A nanobody against an SDR family oxidoreductase from Rhodobacterales

The site on this oxidoreductase mixes exposed loop backbone and hydrophobic side chains with polar and charged groups on nearby helices. A binder has to cover the greasy parts while replacing the hydrogen bonds that polar groups lose when water is displaced. All structures and binding effects described here come from computation, not from laboratory measurement.

Target sequence: MKCENGRCGFAARRLARRPARPDRSRRAARPGPDPCPGAAGNSLCGAEHGMCRGAGDARLINAILDVASRHGRLDVVHSHAGVQVAGRLDQIDVKQLDLSWRLNVRAPFLAAQAAMRVMAPAGQGSIIVTASNSGVQHDRQMIAYCTTKHAVIAMVRQIAVDFAGAGIRCNALCPGFIDTPFNAGFEHQMGGRRELERYIKQNIPMGRWDRPDEIAEAIVYLASDKSSFMTGHALVIDGAKSL

Starting nanobody: QVQLVESGGGPVEAGGSLRLSCAASGRIRDRTYLAWFRQAPGKEREFLSVLKWGSGSTSIADSVKGRFTMSRDPAKITVYLQMNGLKPEDTAVYYCAADPGGYMMGLDNPEVYDDWGQGTQVTVSS

The two are predicted to dock like this:
């Protein structure tokens, strides 16, 4: 899974295909109108992704509750919003810091909180938060990003400990460099294509970036019952870059 | 700071084409990102495309991929949004925005951008 339409956000959805059960597709057709307060026309049900960048907290919460209402259940929430700003302590201004915390930590917290109001009574659910290998390693000149990604992993672990008894799993996905259209800027930061390829070969033991389909498969695994005993885990998929 | 002035908007028939310009002044650096957003009445700003100034490399939102392209003219310090196959749902105010530097990810988020133009109206008739 990747940021489509150039948007990075969270996705609240019923997993359209659990690997073991074709039955999941039938729940997308259920009529189940609960009155959701303030669900302002962005009904993000089924396979549809809602990205609520800069939206108020009520809009984010209502998008999650709308999925639950339309489908009668909420099996998976995946939070993948975020920003990355480069800088040392003496280079990051407070606006950059605050935006990093708001999008990288606070948004996943609110999404998980809203999802839990549905998942905990149901006694099942999988919460997935996209962190980064920067949540388990430190990179030079990345204080805002690395701090926020470490914080969100700590949050994932706390949710897992507190709600495991309720049947809820919460895991972090920790990718490295993913080959997406937005990574073209790294080529110029590295000083050209040849320097980028040299950097990749020298710093990523598997010799390449992650592919978006590899990240998507990890998300499917964490969402499915095939990971049923996994909770509180920081699943690193970065070609051994962080080791 | 970067000052941004959009131009080239206006009425256009469905199926038609329009080229928006965003003239930049002030300090544009190789690592600066310039982006196009649009906002239809009653809706949030929607990311359309982003260009890294130094390389000219671009990324286009899936919703307009194949119809919209972004480009630059370094001599005029200007970026363009070429819009083809216009539809009534493309009716919106189109904004140019600049990242002052430092952001590497999340460039589809309007809050990343510090400098914004005033916008130019595009109205697509059916």

Numbering is sequential along each chain and follows no antibody scheme. At the start, the binder's CDR3 hydrogen-bonds to the backbone of target Q84 and A86, its CDR2 rests against target F182 and H188, and framework E44 forms a salt bridge with target R59. Each design makes substitutions in the template, meaning the best binder so far, and is compared with it.

1. What do K52D in CDR2 and G102I and G106R in CDR3 do to the starting binder? Prediction: The design comes out far behind, with no reliable binding pose. In the template, K52 lies against target H188, G102 bonds backbone to backbone with target A86, and G106 grazes target G82 and V83. Large side chains may not fit where the glycines sit, although the charge reversal could also contribute.

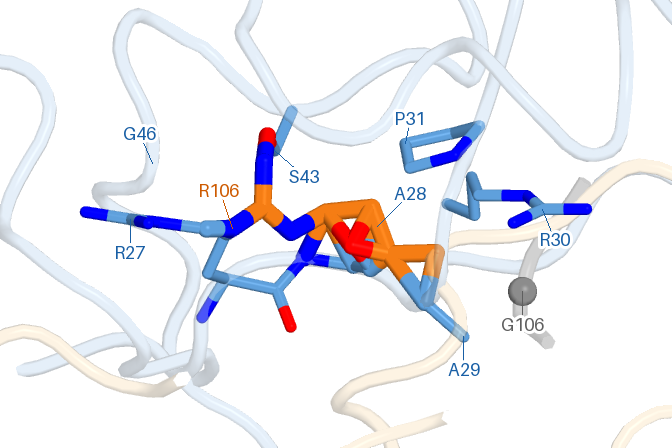
G106R is shown with target R27, A28, A29 and R30, with the old side chain in gray, the new one in orange and target residues in blue. Dashes in these pictures mark polar contacts in a single prediction; a bond that most other predictions lack is treated as absent in the text.

2. How does the binder fare with S57T in CDR2 and P110V in CDR3? Prediction: Expected affinity is about the same, and the template stays. Neither original residue has a steady target contact. The pose shifts and T57 brushes target E187, while V110 remains uninvolved, which may explain the tolerance.

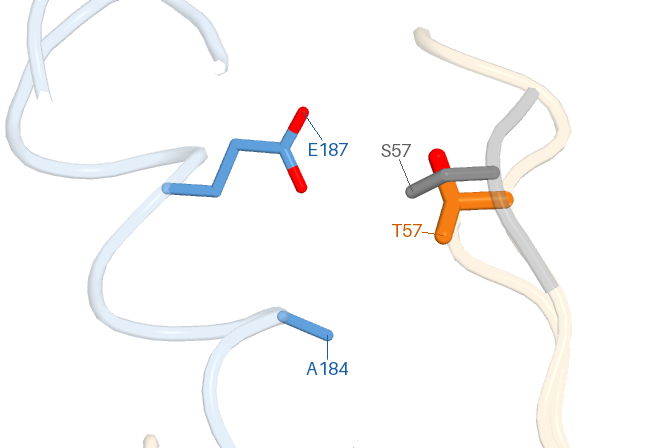
S57T is shown with target A184 and E187.

3. What follows from K52H in CDR2 with G106R in CDR3? Prediction: A large loss is predicted, and no convincing complex forms. Histidine replaces the lysine beside target H188, and arginine again replaces the glycine next to target G82 and V83. Sharing G106R with design 1 makes crowding there a suspect, without isolating it.

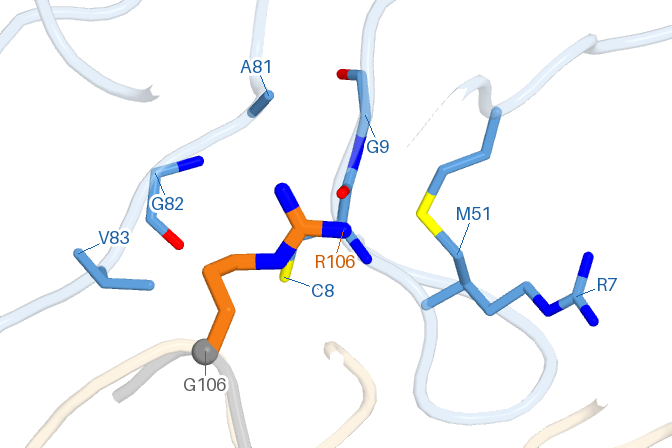
G106R is shown with target A81, G82 and V83, with the variant laid onto the template's pose.

4. What is the effect of Y103F and M105Y in CDR3? Prediction: The pair is predicted to weaken binding greatly, leaving the pose uncertain. Binder Y103 normally covers target V83, V85, Q96 and L99, while M105 lies along target Q84 and bonds to its backbone. A rigid ring may fit poorly in place of flexible methionine, but the missing hydroxyl at 103 could matter too.

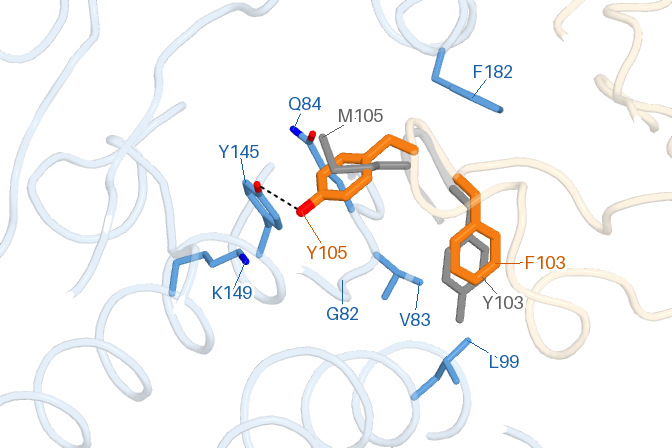
M105Y and Y103F are shown with target V83, Q84, L99 and Y145.

5. Where do Y33F in CDR1 and P110L in CDR3 leave the binder? Prediction: Computed affinity is essentially unchanged, so the starting binder remains the template. The pose moves, and position 33 gives up its faint contact with target G185. Leucine at 110, like proline, finds no steady partner, so its hydrophobic surface apparently goes unused.

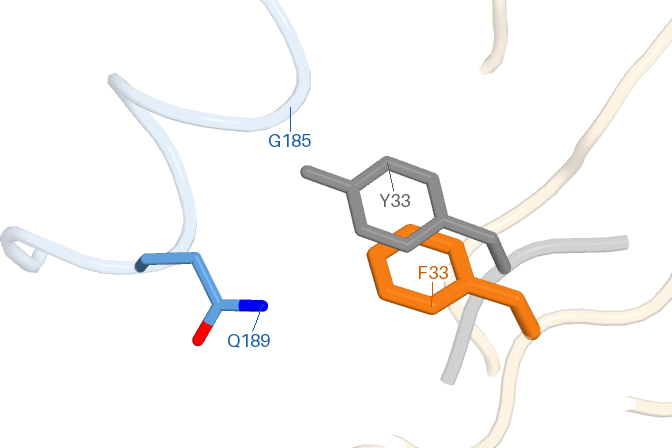
Y33F is shown with target G185 and Q189.

6. What happens with G101Q and E111S in CDR3? Prediction: Predicted affinity is much lower, and the binder has no dependable placement. In the template, G101 just reaches target Q96, and E111 rests on target L99 and forms a salt bridge with target R102. Serine cannot supply that charge, and glutamine adds bulk near the target, so either could be responsible.

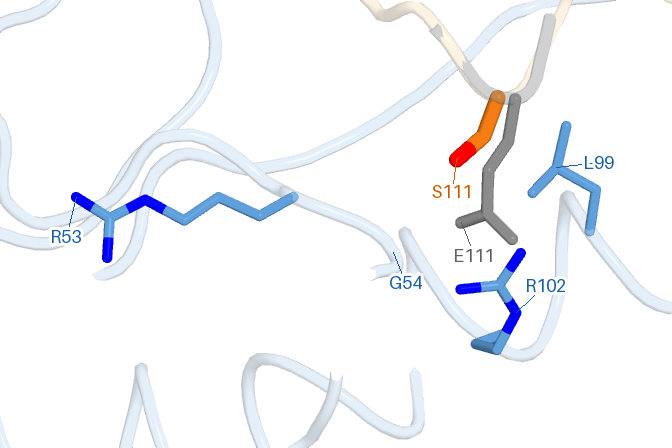
E111S is shown with target L99 and R102.

7. What does N109W in CDR3 do alone? Prediction: It is predicted to strengthen binding, and this design becomes the template. Asparagine touches target L103, whereas tryptophan also reaches target R53, G54 and V83. The broad indole ring probably buries more nonpolar surface, outweighing the contact between binder M104 and target Q189 that disappears as the pose shifts.

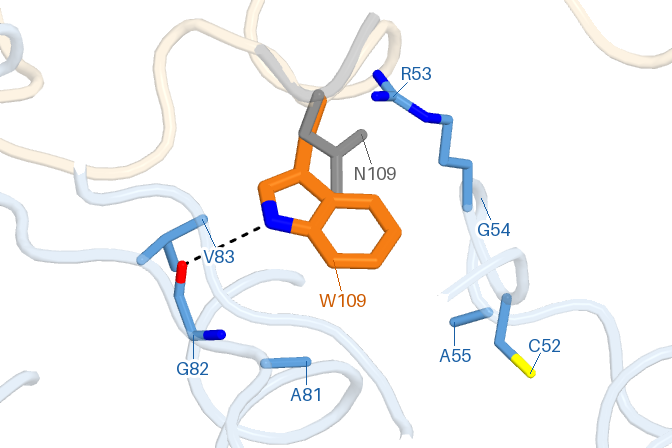
N109W is shown with target R53, G54 and V83.

8. How do R31N in CDR1 and M104V in CDR3 affect this template? Prediction: The design comes out behind and is set aside. Position 31 has no steady contact before or after. In a shifted pose, V104 keeps the backbone bond to target Q84 and the contact with target F186, but trades target A86 and M142 for G185. Shorter reach may cost something here, though the substitutions are not separated.

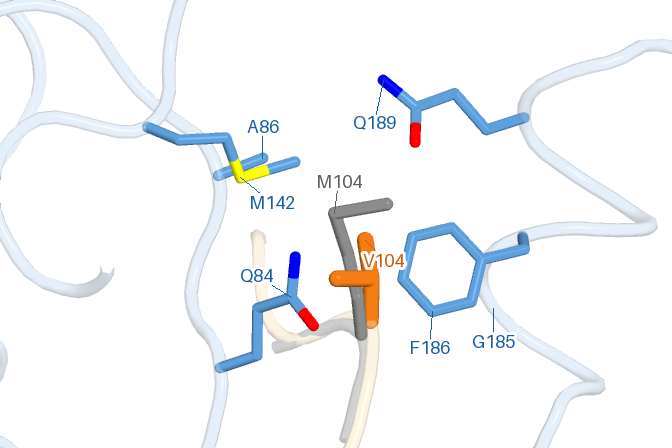
M104V is shown with target Q84, A86, M142, G185 and F186.

9. What comes of S59F in CDR2 with D108Q and E111S in CDR3? Prediction: Modelled affinity is far lower, with no trustworthy pose. In the template, S59 skims target P181 and F182, D108 meets target R7, and E111 meets target L99. Removing negative charge near an arginine-rich target could hurt, as could forcing a ring into serine's space.

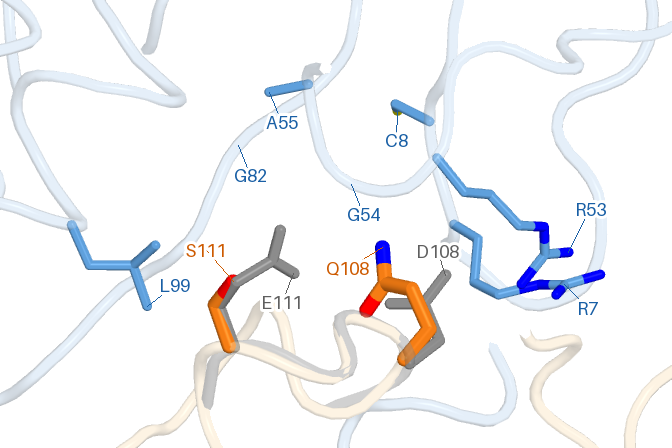
D108Q and E111S are shown with target R7, R53 and L99, with the variant laid onto the template's pose.

10. What results from R31N in CDR1 with K52F and T58E in CDR2? Prediction: This is a predicted gain, and all three substitutions enter the template. Where K52 only grazes target H188, F52 sits against both H188 and A184, and N31 now reaches H188 too. Position 58 still has no steady contact, and the shifted pose separates binder Y103 from target V83. Better coverage of the histidine's helix plausibly helps, but no substitution earns individual credit.

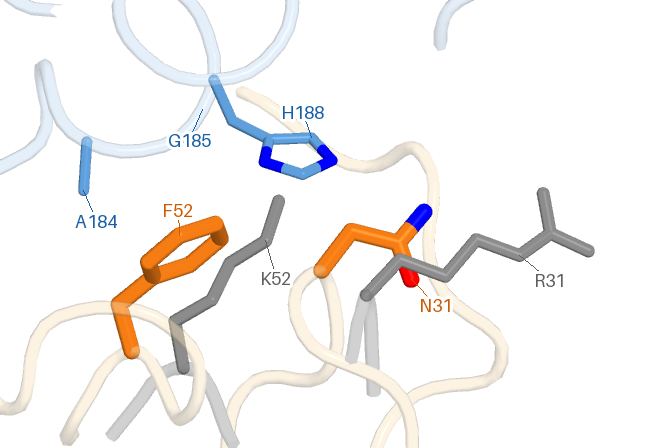
K52F and R31N are shown with target A184, G185 and H188.

11. What about Y33A in CDR1 and M105Q in CDR3? Prediction: The design comes out ahead and takes over as the template. Alanine gives up the hydrogen bond that Y33 has been making to the backbone of target G185. Q105 keeps the backbone bond to target Q84, adds another hydrogen bond to it, and exchanges contacts with target V83 and Y145 for F186. Binder V50 leaves target F182, while binder S55, N31 and the D30 backbone gain hydrogen bonds to target H188. Removing the tyrosine may let these loops settle closer, though glutamine's contribution cannot be separated.

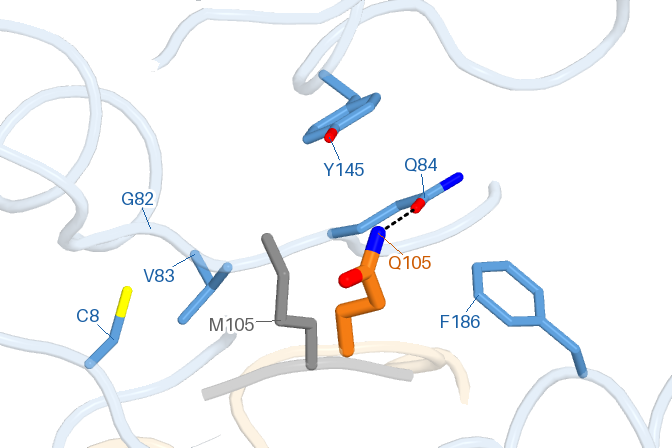
M105Q is shown with target V83, Q84, Y145 and F186.

12. How does E111W in CDR3 fare by itself? Prediction: It brings a large predicted loss. Tryptophan keeps glutamate's contact with target L99 and adds target L103 in an altered pose, so the contacts do not explain the result. Negative charge may matter here, which would also fit both designs containing E111S.

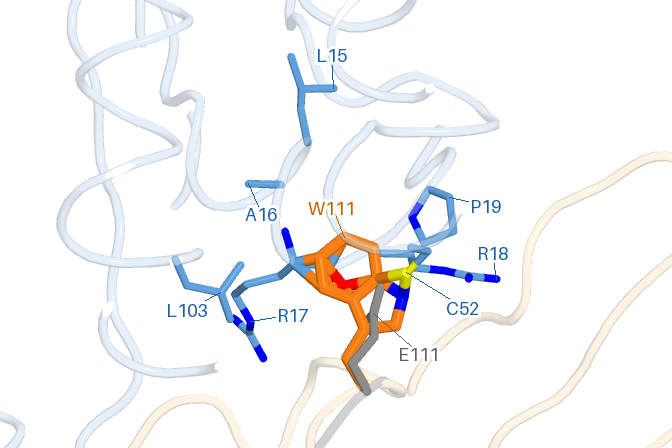
E111W is shown with target L15, R17, R18 and L103, with the old binder laid onto the new pose.

13. What does F52H in CDR2 change? Prediction: Predicted affinity is lower, so phenylalanine stays. The pose shifts, but both rings touch target A184, G185 and H188. Contacts alone cannot account for the difference; the more polar histidine may pay more to shed water against this helix.

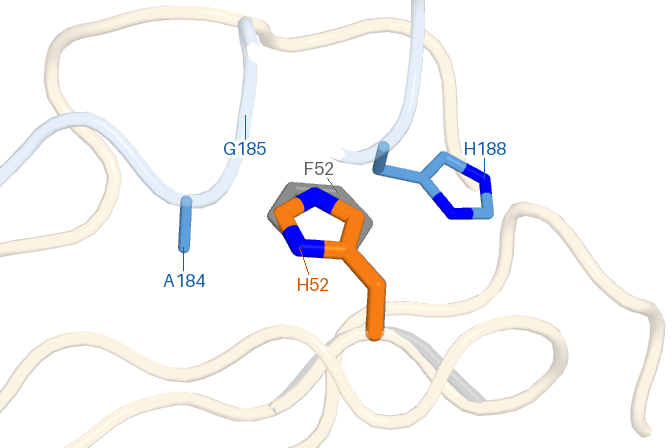
F52H is shown with target A184, G185 and H188, with the old binder laid onto the new pose.

14. What do F52L in CDR2 and Y103F and M104Y in CDR3 do together? Prediction: They are predicted to weaken binding sharply. L52 loses target A184 and H188 and only brushes G185, and the hydrogen bonds from binder D30, N31 and S55 to H188 vanish as the pose moves. F103 keeps tyrosine's contacts. Y104 retains target Q84 and M142, trades F186 for A86, and hydrogen-bonds to Q189. Losing the hold on H188 is a likely cause, though the responsible substitution is uncertain.

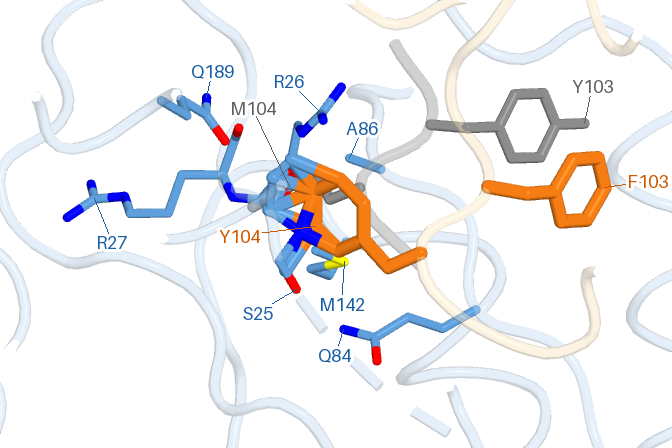
M104Y and Y103F are shown with target Q84, A86, M142 and Q189.

15. What is the result of M104V and D108W in CDR3? Prediction: Predicted affinity is higher, and both substitutions are carried forward. Position 108 moves from touching target P37 to lying against target R7, P35 and F182, all suitable partners for an aromatic ring. V104 keeps target Q84 and F186 but exchanges M142 and Q189 for G185, and in the new pose binder Q105 loses its extra hydrogen bond to Q84. Since M104V also appears in the predicted loss of design 8, tryptophan is the likelier contributor, but the templates differ and neither substitution is tested alone.

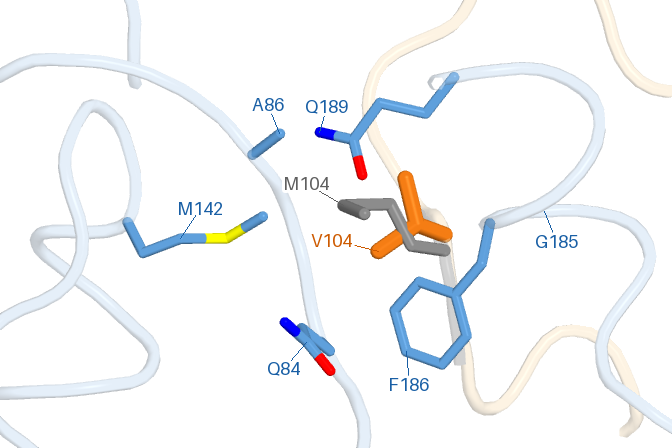
M104V is shown with target Q84, M142, G185, F186 and Q189.

16. How does the template respond to G101N in CDR3? Prediction: The design falls far behind. Asparagine keeps glycine's backbone hydrogen bond to target Q96 and adds contact with that residue. The pose shifts, bringing binder V104 to target Q189 but breaking the bond between binder N31 and target H188. These changes hardly explain so large a loss; the loop may need glycine's conformational freedom, consistent with design 6.

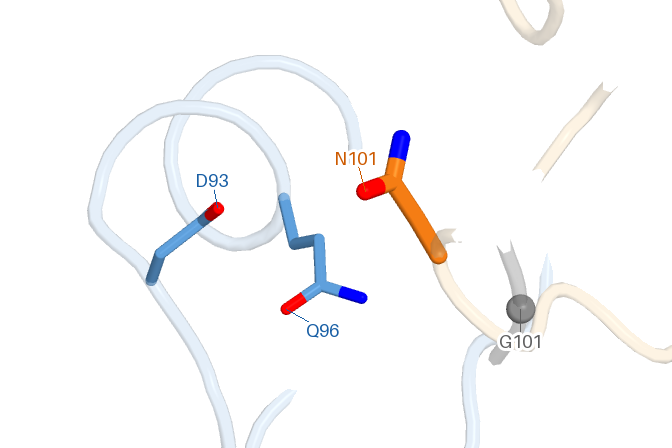
G101N is shown with target D93 and Q96, with the old binder laid onto the new pose.

17. What happens when S55T in CDR2 accompanies G106R in CDR3? Prediction: A large loss is predicted, with no credible pose. In the template, S55 touches and hydrogen-bonds to target H188, while G106 sits lightly against target G82 and V83. Threonine's methyl group could disturb the former site, but every design containing G106R loses a reliable pose, suggesting too little room for arginine.

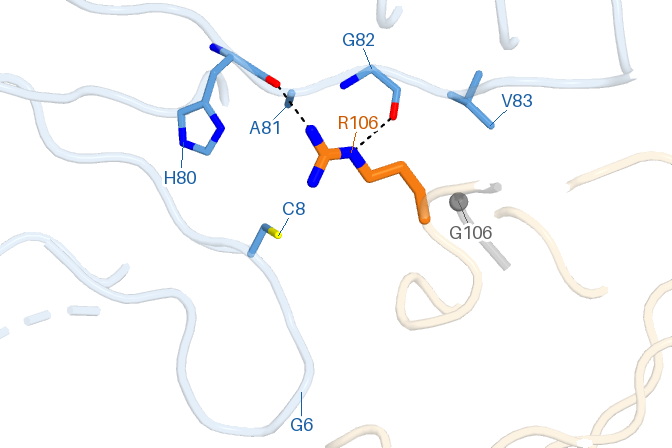
G106R is shown with target H80, A81, G82 and V83.

Design 15 is the best overall, with a confidently modelled interface and predicted affinity far higher than at the start. It carries R31N, Y33A, K52F, T58E, M104V, M105Q, D108W and N109W.

Final nanobody: QVQLVESGGGPVEAGGSLRLSCAASGRIRDNTALAWFRQAPGKEREFLSVLFWGSGSESIADSVKGRFTMSRDPAKITVYLQMNGLKPEDTAVYYCAADPGGYVQGLWWPEVYDDWGQGTQVTVSS

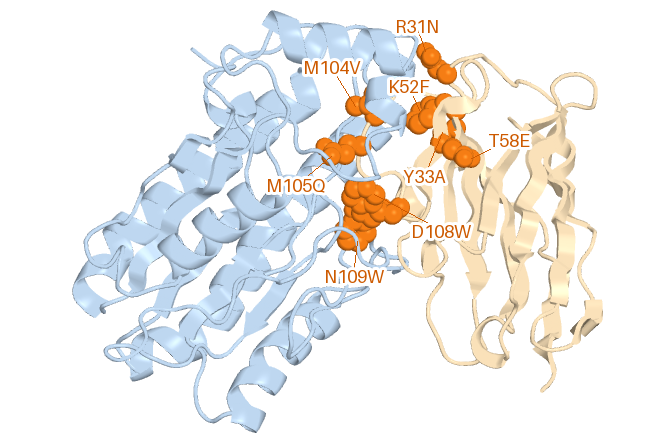
The final complex is shown with the target in pale blue, the binder in pale orange and side chains that differ from the start as orange spheres.

What does this target want from a binder? The predictions favor a CDR3 whose backbone bonds to target A86 through position 102 and to target Q84 through 104 and 105, with binder Y103 covering target V83, V85, Q96 and L99. They favor tryptophan at 109, finally against target A81, V83 and L103 and bonded to the G82 backbone. With less direct evidence, they also favor tryptophan at 108, against target R7, P35 and F182.

Around target H188, the favored arrangement is a nonpolar aromatic ring at binder position 52, with hydrogen bonds from N31, S55 and the D30 backbone. Binder E44 and D114 complement target R59 and K95, though neither is varied.

The predictions argue against replacing the binder's G101 or E111, against histidine at 52 and, from combined substitutions only, against arginine at 106. Extra contacts alone do not ensure a predicted gain: added bulk seems to pay off only where the loops can accommodate it and keep their hold on the target.